# Side-chain substitutions in a minibinder against the DNA polymerase V autoproteolytic subunit

The target was the autoproteolytic subunit of bacterial DNA polymerase V, an error-prone enzyme that copies past DNA damage.

Target sequence: MLTSLHDFISASLFSTRELPLFGCPVPAGFPSPADDHLEGPFDLNRLLFRHPASTFLARVSGDSMIEAGIHPGDLVAVDRALRADHGSIVVAVVEGEHTIKRLQFRAGQPWLVAENARYAPLPIDPDVGLLVWGVVTHVIHSLAGAPAAK

The site combined a largely polar loop, R80 to H86, with hydrophobic strand residues, including L103, F105 and L130 to W133, and a second loop around P126 and D127.

Starting binder, 71 residues: SNIPEKSSVKKFEKDGYIIEKYENAHKDEDTGEWVYFYIKRFWDIENKEYVEPQIIISEERYDELVKELSQ

Co-folded model of the target and the binder:
């Protein structure tokens, strides 16, 4: 099944929320005590949404990008202001649907490449044109069985 | 980041929008050759945002659009 997006939410609608951040890397398996390593408050919205007026969160469906770490049920941040480039993970409009693929230029031809070996790369006829809705900048993958974004 | 990129842009103003035509290239890591690709975008002057999807197009289509908008 093609990976697609639903439940788009503009980042410009989110209120600011500050969170503590550890001032040093947390070792795998042995978390550091937090009290001596806290940095000042951290605004996650500013980290994720460099262009809030052009950035949307959306819910992922399908499994065509799992080798890039994007799984069904994940949230992605999509920035419509960023220019697509070779190697960008993009939201393209294919057959009327938003789909996530890696954009590659191979021997002068654009391709939409799934990050899943089950899916064949899609060659793009540039004389017809490829609609790139936005560039994926972040994925939020829950490891605790988190519910869908509200 | 270590792979050199080239980009140039031509801009055309029409009906409250700036139409941006990009000629871009990246260097293929395997062959060492420059691979060119072309992007069209629309910028809404009043709202200061892009209002259409960016469109990846051929060199021929790019040249046609530049000619049309330069008239």
């Amino acid at each position: 099944m093609l990976t697609s997006l639903h439940d788009f939410i503009s980042a410009s609608l989110f209120s600011t929320r500050e969170l503590p951040l550890f001032g040093c890397p947390v070792p795998a398996g042995f978390p550091s005590p937090a009290d001596d390593h806290l940095e000042g408050p951290f605004d996650l919205n500013r980290l994720l949404f460099r262009h809030p007026a052009s950035t949307f969160l959306a819910r992922v469906s399908g499994d065509s990008m799992i080798e890039a770490g994007i799984h069904p049920g994940d949230l992605v941040a999509v920035d419509r202001a960023l220019r697509a480039d070779h190697g960008s993970i993009v939201v393209a409009v294919v057959e009327g649907e938003h789909t996530i693929k890696r954009l590659q230029f191979r021997a002068g031809q654009p391709w939409l490449v799934a990050e899943n070996a089950r899916y064949a790369p899609l060659p793009i006829d540039p004389d017809v044109g490829l609609l790139v809705w936005g560039v994926v900048t972040h994925v939020i993958h829950s490891l605790a069985g988190a519910p869908a974004a509200k | 980041s270590n792979i050199p990129e080239k980009s140039s842009v031509k801009k055309f103003e029409k009906d409250g929008y700036i139409i941006e035509k990009y000629e871009n290239a990246h260097k293929d890591e395997d062959t060492g050759e420059w691979v060119y690709f072309y992007i069209k975008r629309f910028w809404d002057i009043e709202n200061k945002e892009y209002v259409e999807p960016q469109i990846i197009i051929s060199e021929e289509r790019y040249d046609e659009l530049v000619k049309e908008l330069s008239q």

All structures and binding outcomes here were predicted by computation, and none was measured. Each mutant was made from and compared with the reference, the best design up to that point.

## V51->Y, P53->Y and I56->W

Predicted affinity fell sharply with these substitutions, and the mutant had no reliable pose. In the starting binder, I56 on strand 5 nestled among target L103, F105, P110, L130 and V132. In the preceding loop, P53 rested on target L131 and V51 grazed target R80. Tryptophan may have been too large for the hydrophobic patch, though its effect was not isolated.

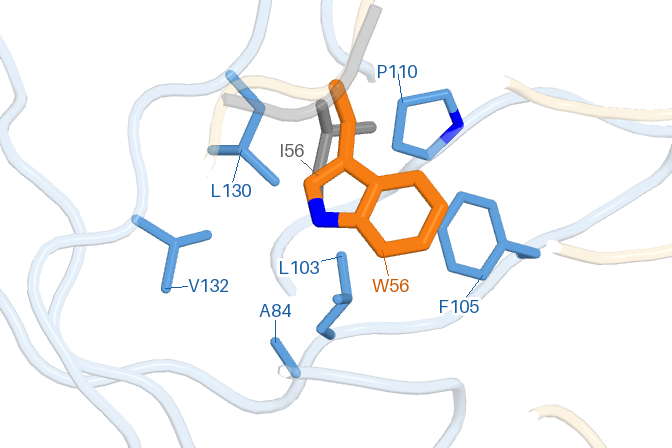
I56->W beside target L103, F105, P110, L130 and V132, with the old side chain gray, the new one orange and target residues blue. The close-ups each come from a single predicted structure, whose polar contacts are dashed; some don't hold up in repeat predictions, and the text doesn't count them.

## E5->R

E5->R left predicted affinity essentially unchanged and was not kept. Neither side chain at this strand 1 position held a steady contact with the target, so the reversed charge apparently found no partner. Binder S58 also stopped packing against target D127.

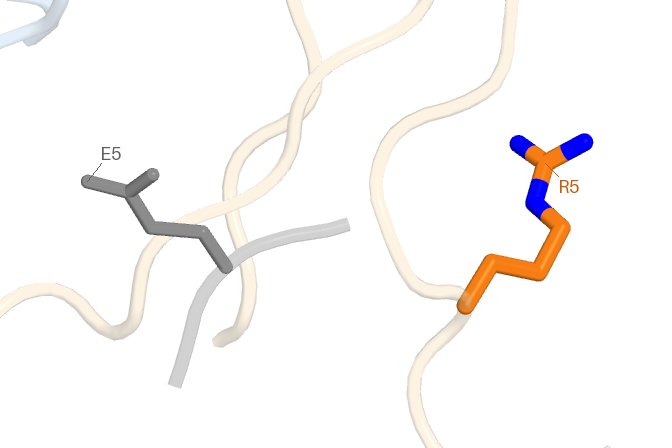
E5->R, with the old binder laid onto the new pose and no target residue near enough to draw.

## F37->W, P53->R and I57->L

By the model, this mutant was far less likely to bind. Binder F37 on strand 3 had lain against target D85 and F105. In the binder's loops, P53 had met target L131, and I57 had only brushed target P126 and G129. Added bulk or the loss of proline's rigidity could have mattered, but there was no dependable pose to distinguish them.

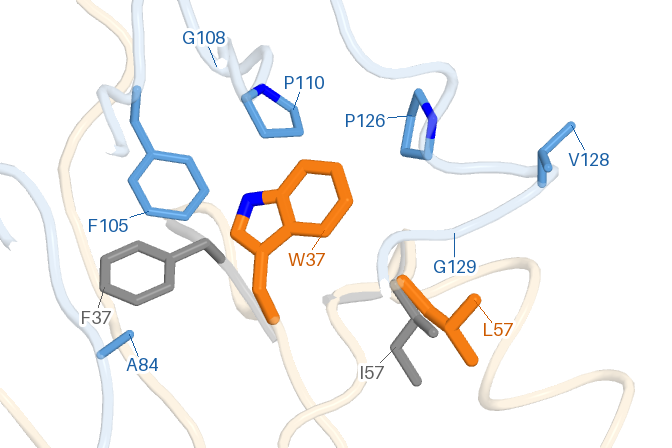
F37->W and I57->L near target A84, F105, P110, P126 and G129.

## R41->E and E49->F

This pair was predicted to impair binding severely, leaving the binder's placement uncertain. R41 on strand 3 had donated hydrogen bonds to the backbone of target R80 and A81, which glutamate cannot do. E49 on strand 4 had no lasting target contact, making position 41 the likelier, though unproven, cause.

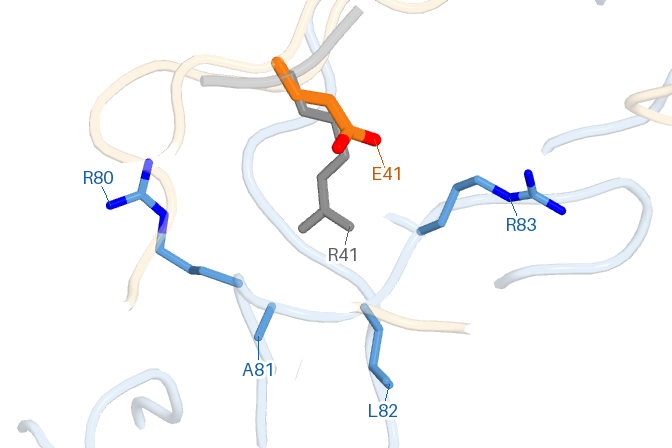
R41->E beside target R80, A81, L82 and R83.

## H26->L, Q54->W and I56->V

Predicted affinity was much lower for this mutant, and no convincing complex emerged. Binder Q54 on strand 5 had hydrogen-bonded to the backbone of target L82 and A84, an arrangement that a bulky indole would probably disturb. Valine also shortened the hydrophobic side chain at binder position 56, while leucine replaced a strand 2 ring that had touched target H86.

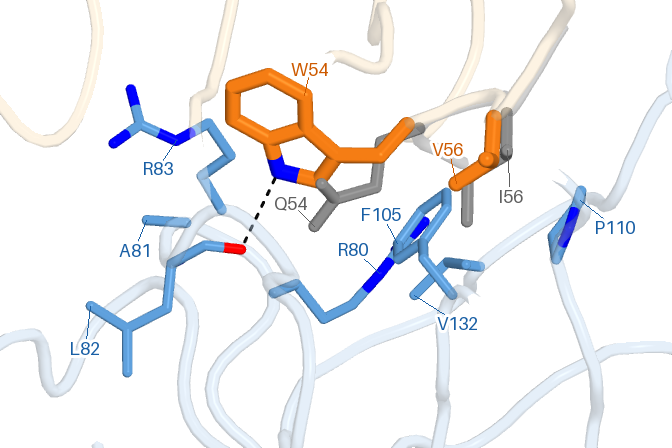
Q54->W and I56->V near target L82, R83, F105, P110 and V132.

## H26->F

H26->F was predicted to strengthen binding, and the mutant became the reference. Histidine on binder strand 2 had packed only against target H86, whereas phenylalanine kept that contact and also reached target F105. A larger, nonpolar ring plausibly suited these aromatic neighbours better.

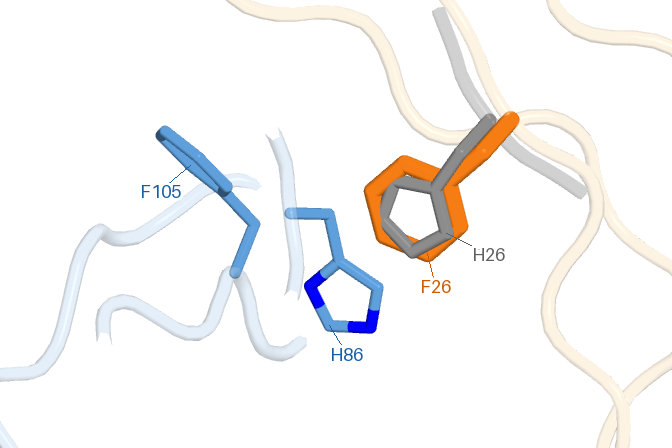
H26->F beside target H86 and F105.

## I56->S and S58->Y

Together, these substitutions greatly decreased predicted affinity, with no trustworthy pose. Small, polar serine probably could not cover target L103, F105, L130 and V132 as binder I56 had. In the following binder loop, S58 had hydrogen-bonded to target D127 and the backbone of P126, a close approach that tyrosine may have crowded.

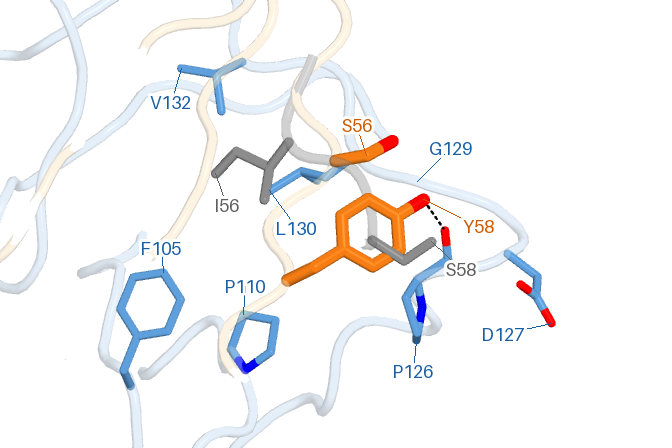
I56->S and S58->Y among target F105, P126, D127, L130 and V132.

## F26->Y, I39->D and E52->S

The model rated this mutant much less likely to bind and could not place it with confidence. Tyrosine added a hydroxyl to the ring that had met target H86 and F105. Aspartate put a charge on strand 3 where I39 had packed against target R83, and serine removed the loop carboxylate that had paired with target R80. Any of these could have contributed.

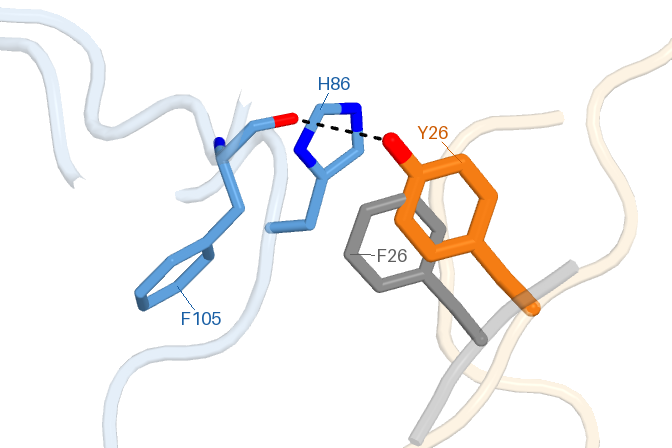
F26->Y next to target H86 and F105.

## F37->I, I39->Y and Q54->D

These substitutions were predicted to weaken binding greatly. The binder lost its aromatic ring against target D85 and F105 and gained bulk where I39 had met target R83. Aspartate, shorter than glutamine and lacking its amide donor, seemed poorly suited to the backbone of target L82 and A84. Without a reliable pose, these explanations remained tentative.

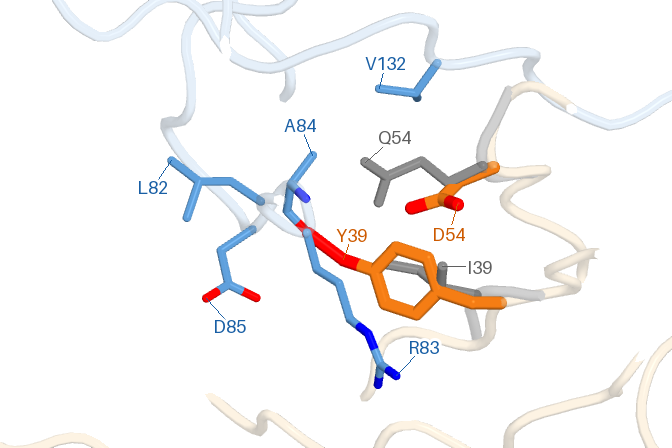
Q54->D and I39->Y near target L82, R83, A84, D85 and V132.

## E5->L, Y22->N and R41->K

A steep decrease in predicted affinity followed, and the complex was unresolved. Asparagine removed the strand 2 ring that had leaned on target R83, and lysine may not have reproduced arginine's bonds to the backbone of target R80 and A81. Leucine removed a like charge near target D85, but any benefit was outweighed.

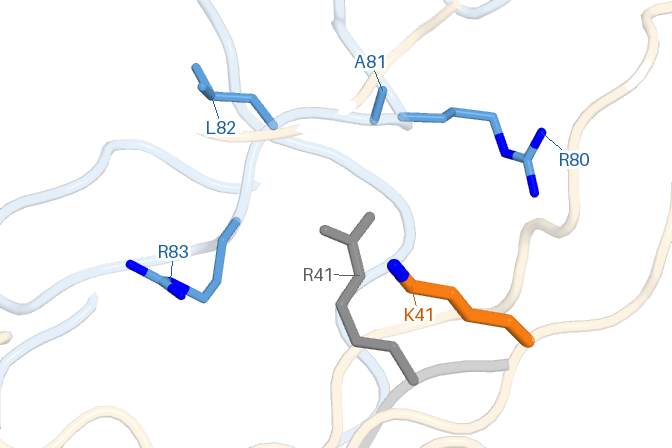
R41->K beside target R80 to R83, with the mutant laid onto the earlier design's pose.

## Q54->Y

Q54->Y alone made predicted affinity far lower. Tyrosine retained hydrogen bonds to the backbone of target L82 and A84, as well as the main-chain pairing with target V132. It lost packing against target R83, while binder P53 gained a contact with target W133. These modest changes did not fully explain so large a drop, although the ring may have fitted less comfortably than a slender amide.

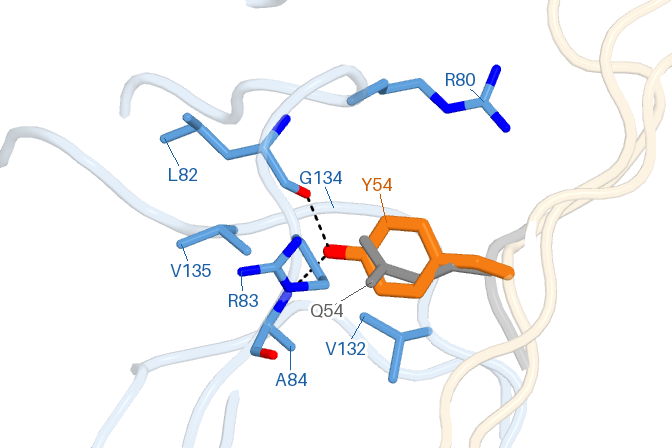
Q54->Y among target L82, R83, A84 and V132.

## E5->R, R41->M and F42->K

Predicted affinity increased, and all these substitutions joined F26 in the reference. Where binder E5 had faced the like charge of target D85, R5 packed against it, formed a salt bridge with it and hydrogen-bonded to the backbone of target H86. M41 traded arginine's backbone bonds for packing against target R83, which also gained a hydrogen bond from binder N24. Position 42 on strand 3 had no steady target contact before or after.

Since E5->R alone had been neutral in the starting binder, its new contacts may have depended on the accompanying substitutions or on F26.

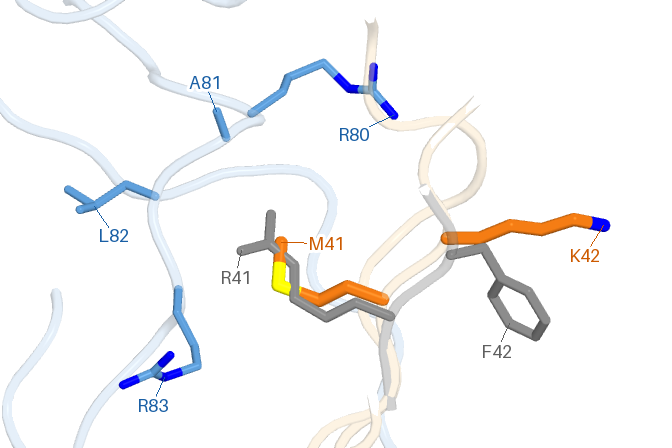
R41->M and F42->K near target R80, A81, L82 and R83.

## K21->L and E59->K

This mutant was more likely to bind, by the model, and became the reference. Neither position 21 on binder strand 2 nor position 59 on helix 1 steadily touched the target, before or after. Binder I56 regained packing against target P110, but the contacts offered no direct explanation for the improvement.

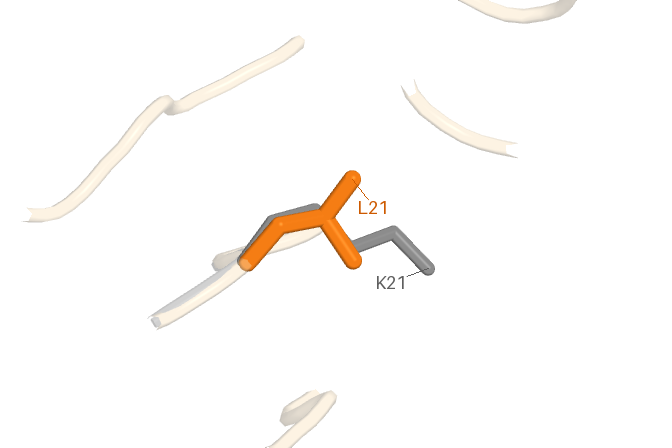
K21->L, with no target residue close enough to be drawn.

## R5->Y and F37->W

Predicted affinity was lower with this pair. Binder Y5 still packed against target D85 and hydrogen-bonded to it, but gave up the salt bridge and the bond to target H86. W37 added packing against target H86 and a bond to the backbone of A84, and binder V35 reached target F105. Meanwhile, binder F26 lost target F105 and I56 lost target P110. The new contacts apparently did not repay those sacrificed.

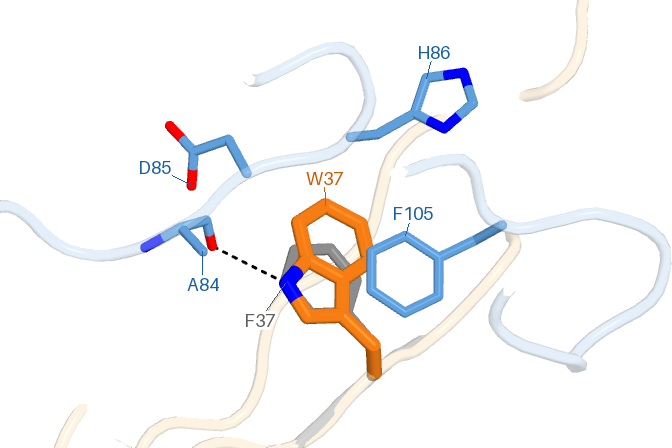
F37->W beside target A84, D85, H86 and F105.

## S7->T, K40->I and M41->R

Predicted affinity stayed about level, so the reference was retained. On binder strand 1, T7 only skimmed target R83, to which serine had hydrogen-bonded. R41 exchanged packing against target R83 for a bond to the backbone of A81, and binder I55 gained a contact with target G129. Position 40 on strand 3 stayed out of the interface. Gains and losses may have cancelled.

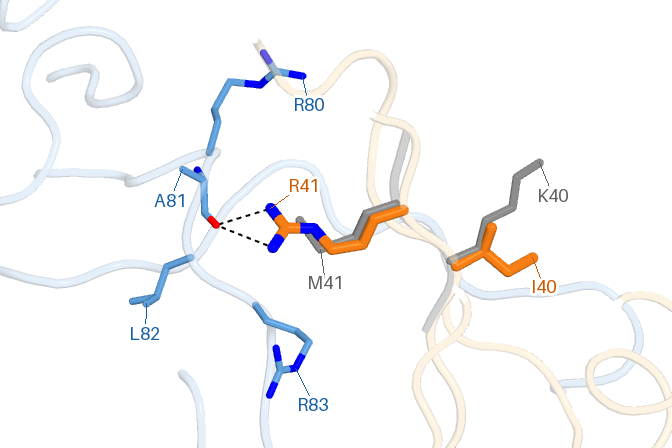
M41->R and K40->I near target R80 to R83.

## I39->V

I39->V made little difference to predicted affinity and was not carried forward. Valine still packed against target R83 but no longer reached A84, suggesting that the R83 contact mattered more at this strand 3 position.

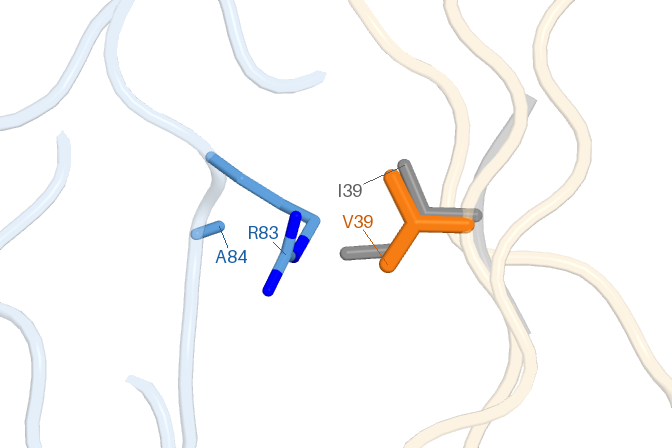
I39->V beside target R83 and A84.

## The resulting design and the target's preferences

The best design carried E5->R, K21->L, H26->F, R41->M, F42->K and E59->K. Its predicted affinity was far higher than the starting binder's, and its interface was modelled with confidence.

Final binder: SNIPRKSSVKKFEKDGYIIELYENAFKDEDTGEWVYFYIKMKWDIENKEYVEPQIIISKERYDELVKELSQ

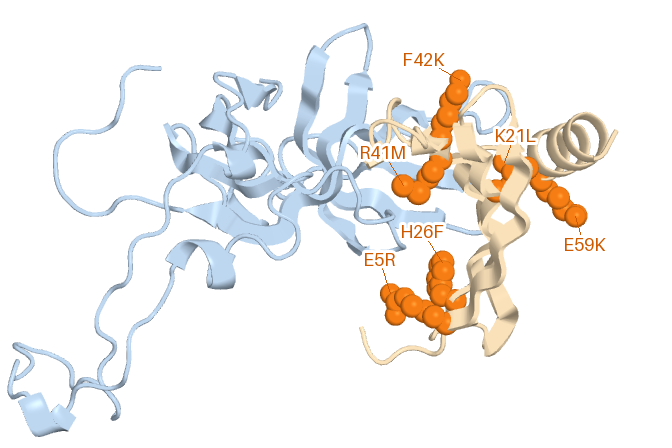
The whole final complex, with the target pale blue, the binder pale orange and side chains that differ from the start as orange spheres.

The predictions favored a binder strand paired with the backbone of target L130 and V132. On that strand they favored glutamine at 54, bonding to the backbone of target L82 and A84, and isoleucine at 56, covering the hydrophobic patch. Binder P53 and S58 flanked them, meeting target L131 and the P126 loop respectively.

Around target D85, H86 and F105, the favored set was phenylalanine at binder positions 26 and 37 with arginine at 5, whose salt bridge depended on context. Target R83 was held by hydrogen bonds from binder S7 and N24 and by packing from Y22, isoleucine or valine at 39, and methionine at 41. Arginine also appeared acceptable at 41.

The clearest thing to avoid was a large ring at binder position 54, where tyrosine alone sharply lowered predicted affinity. The predictions also disfavored mutants that replaced I56 or F37, or put an acid at 39 or 41, though these substitutions were only seen alongside others.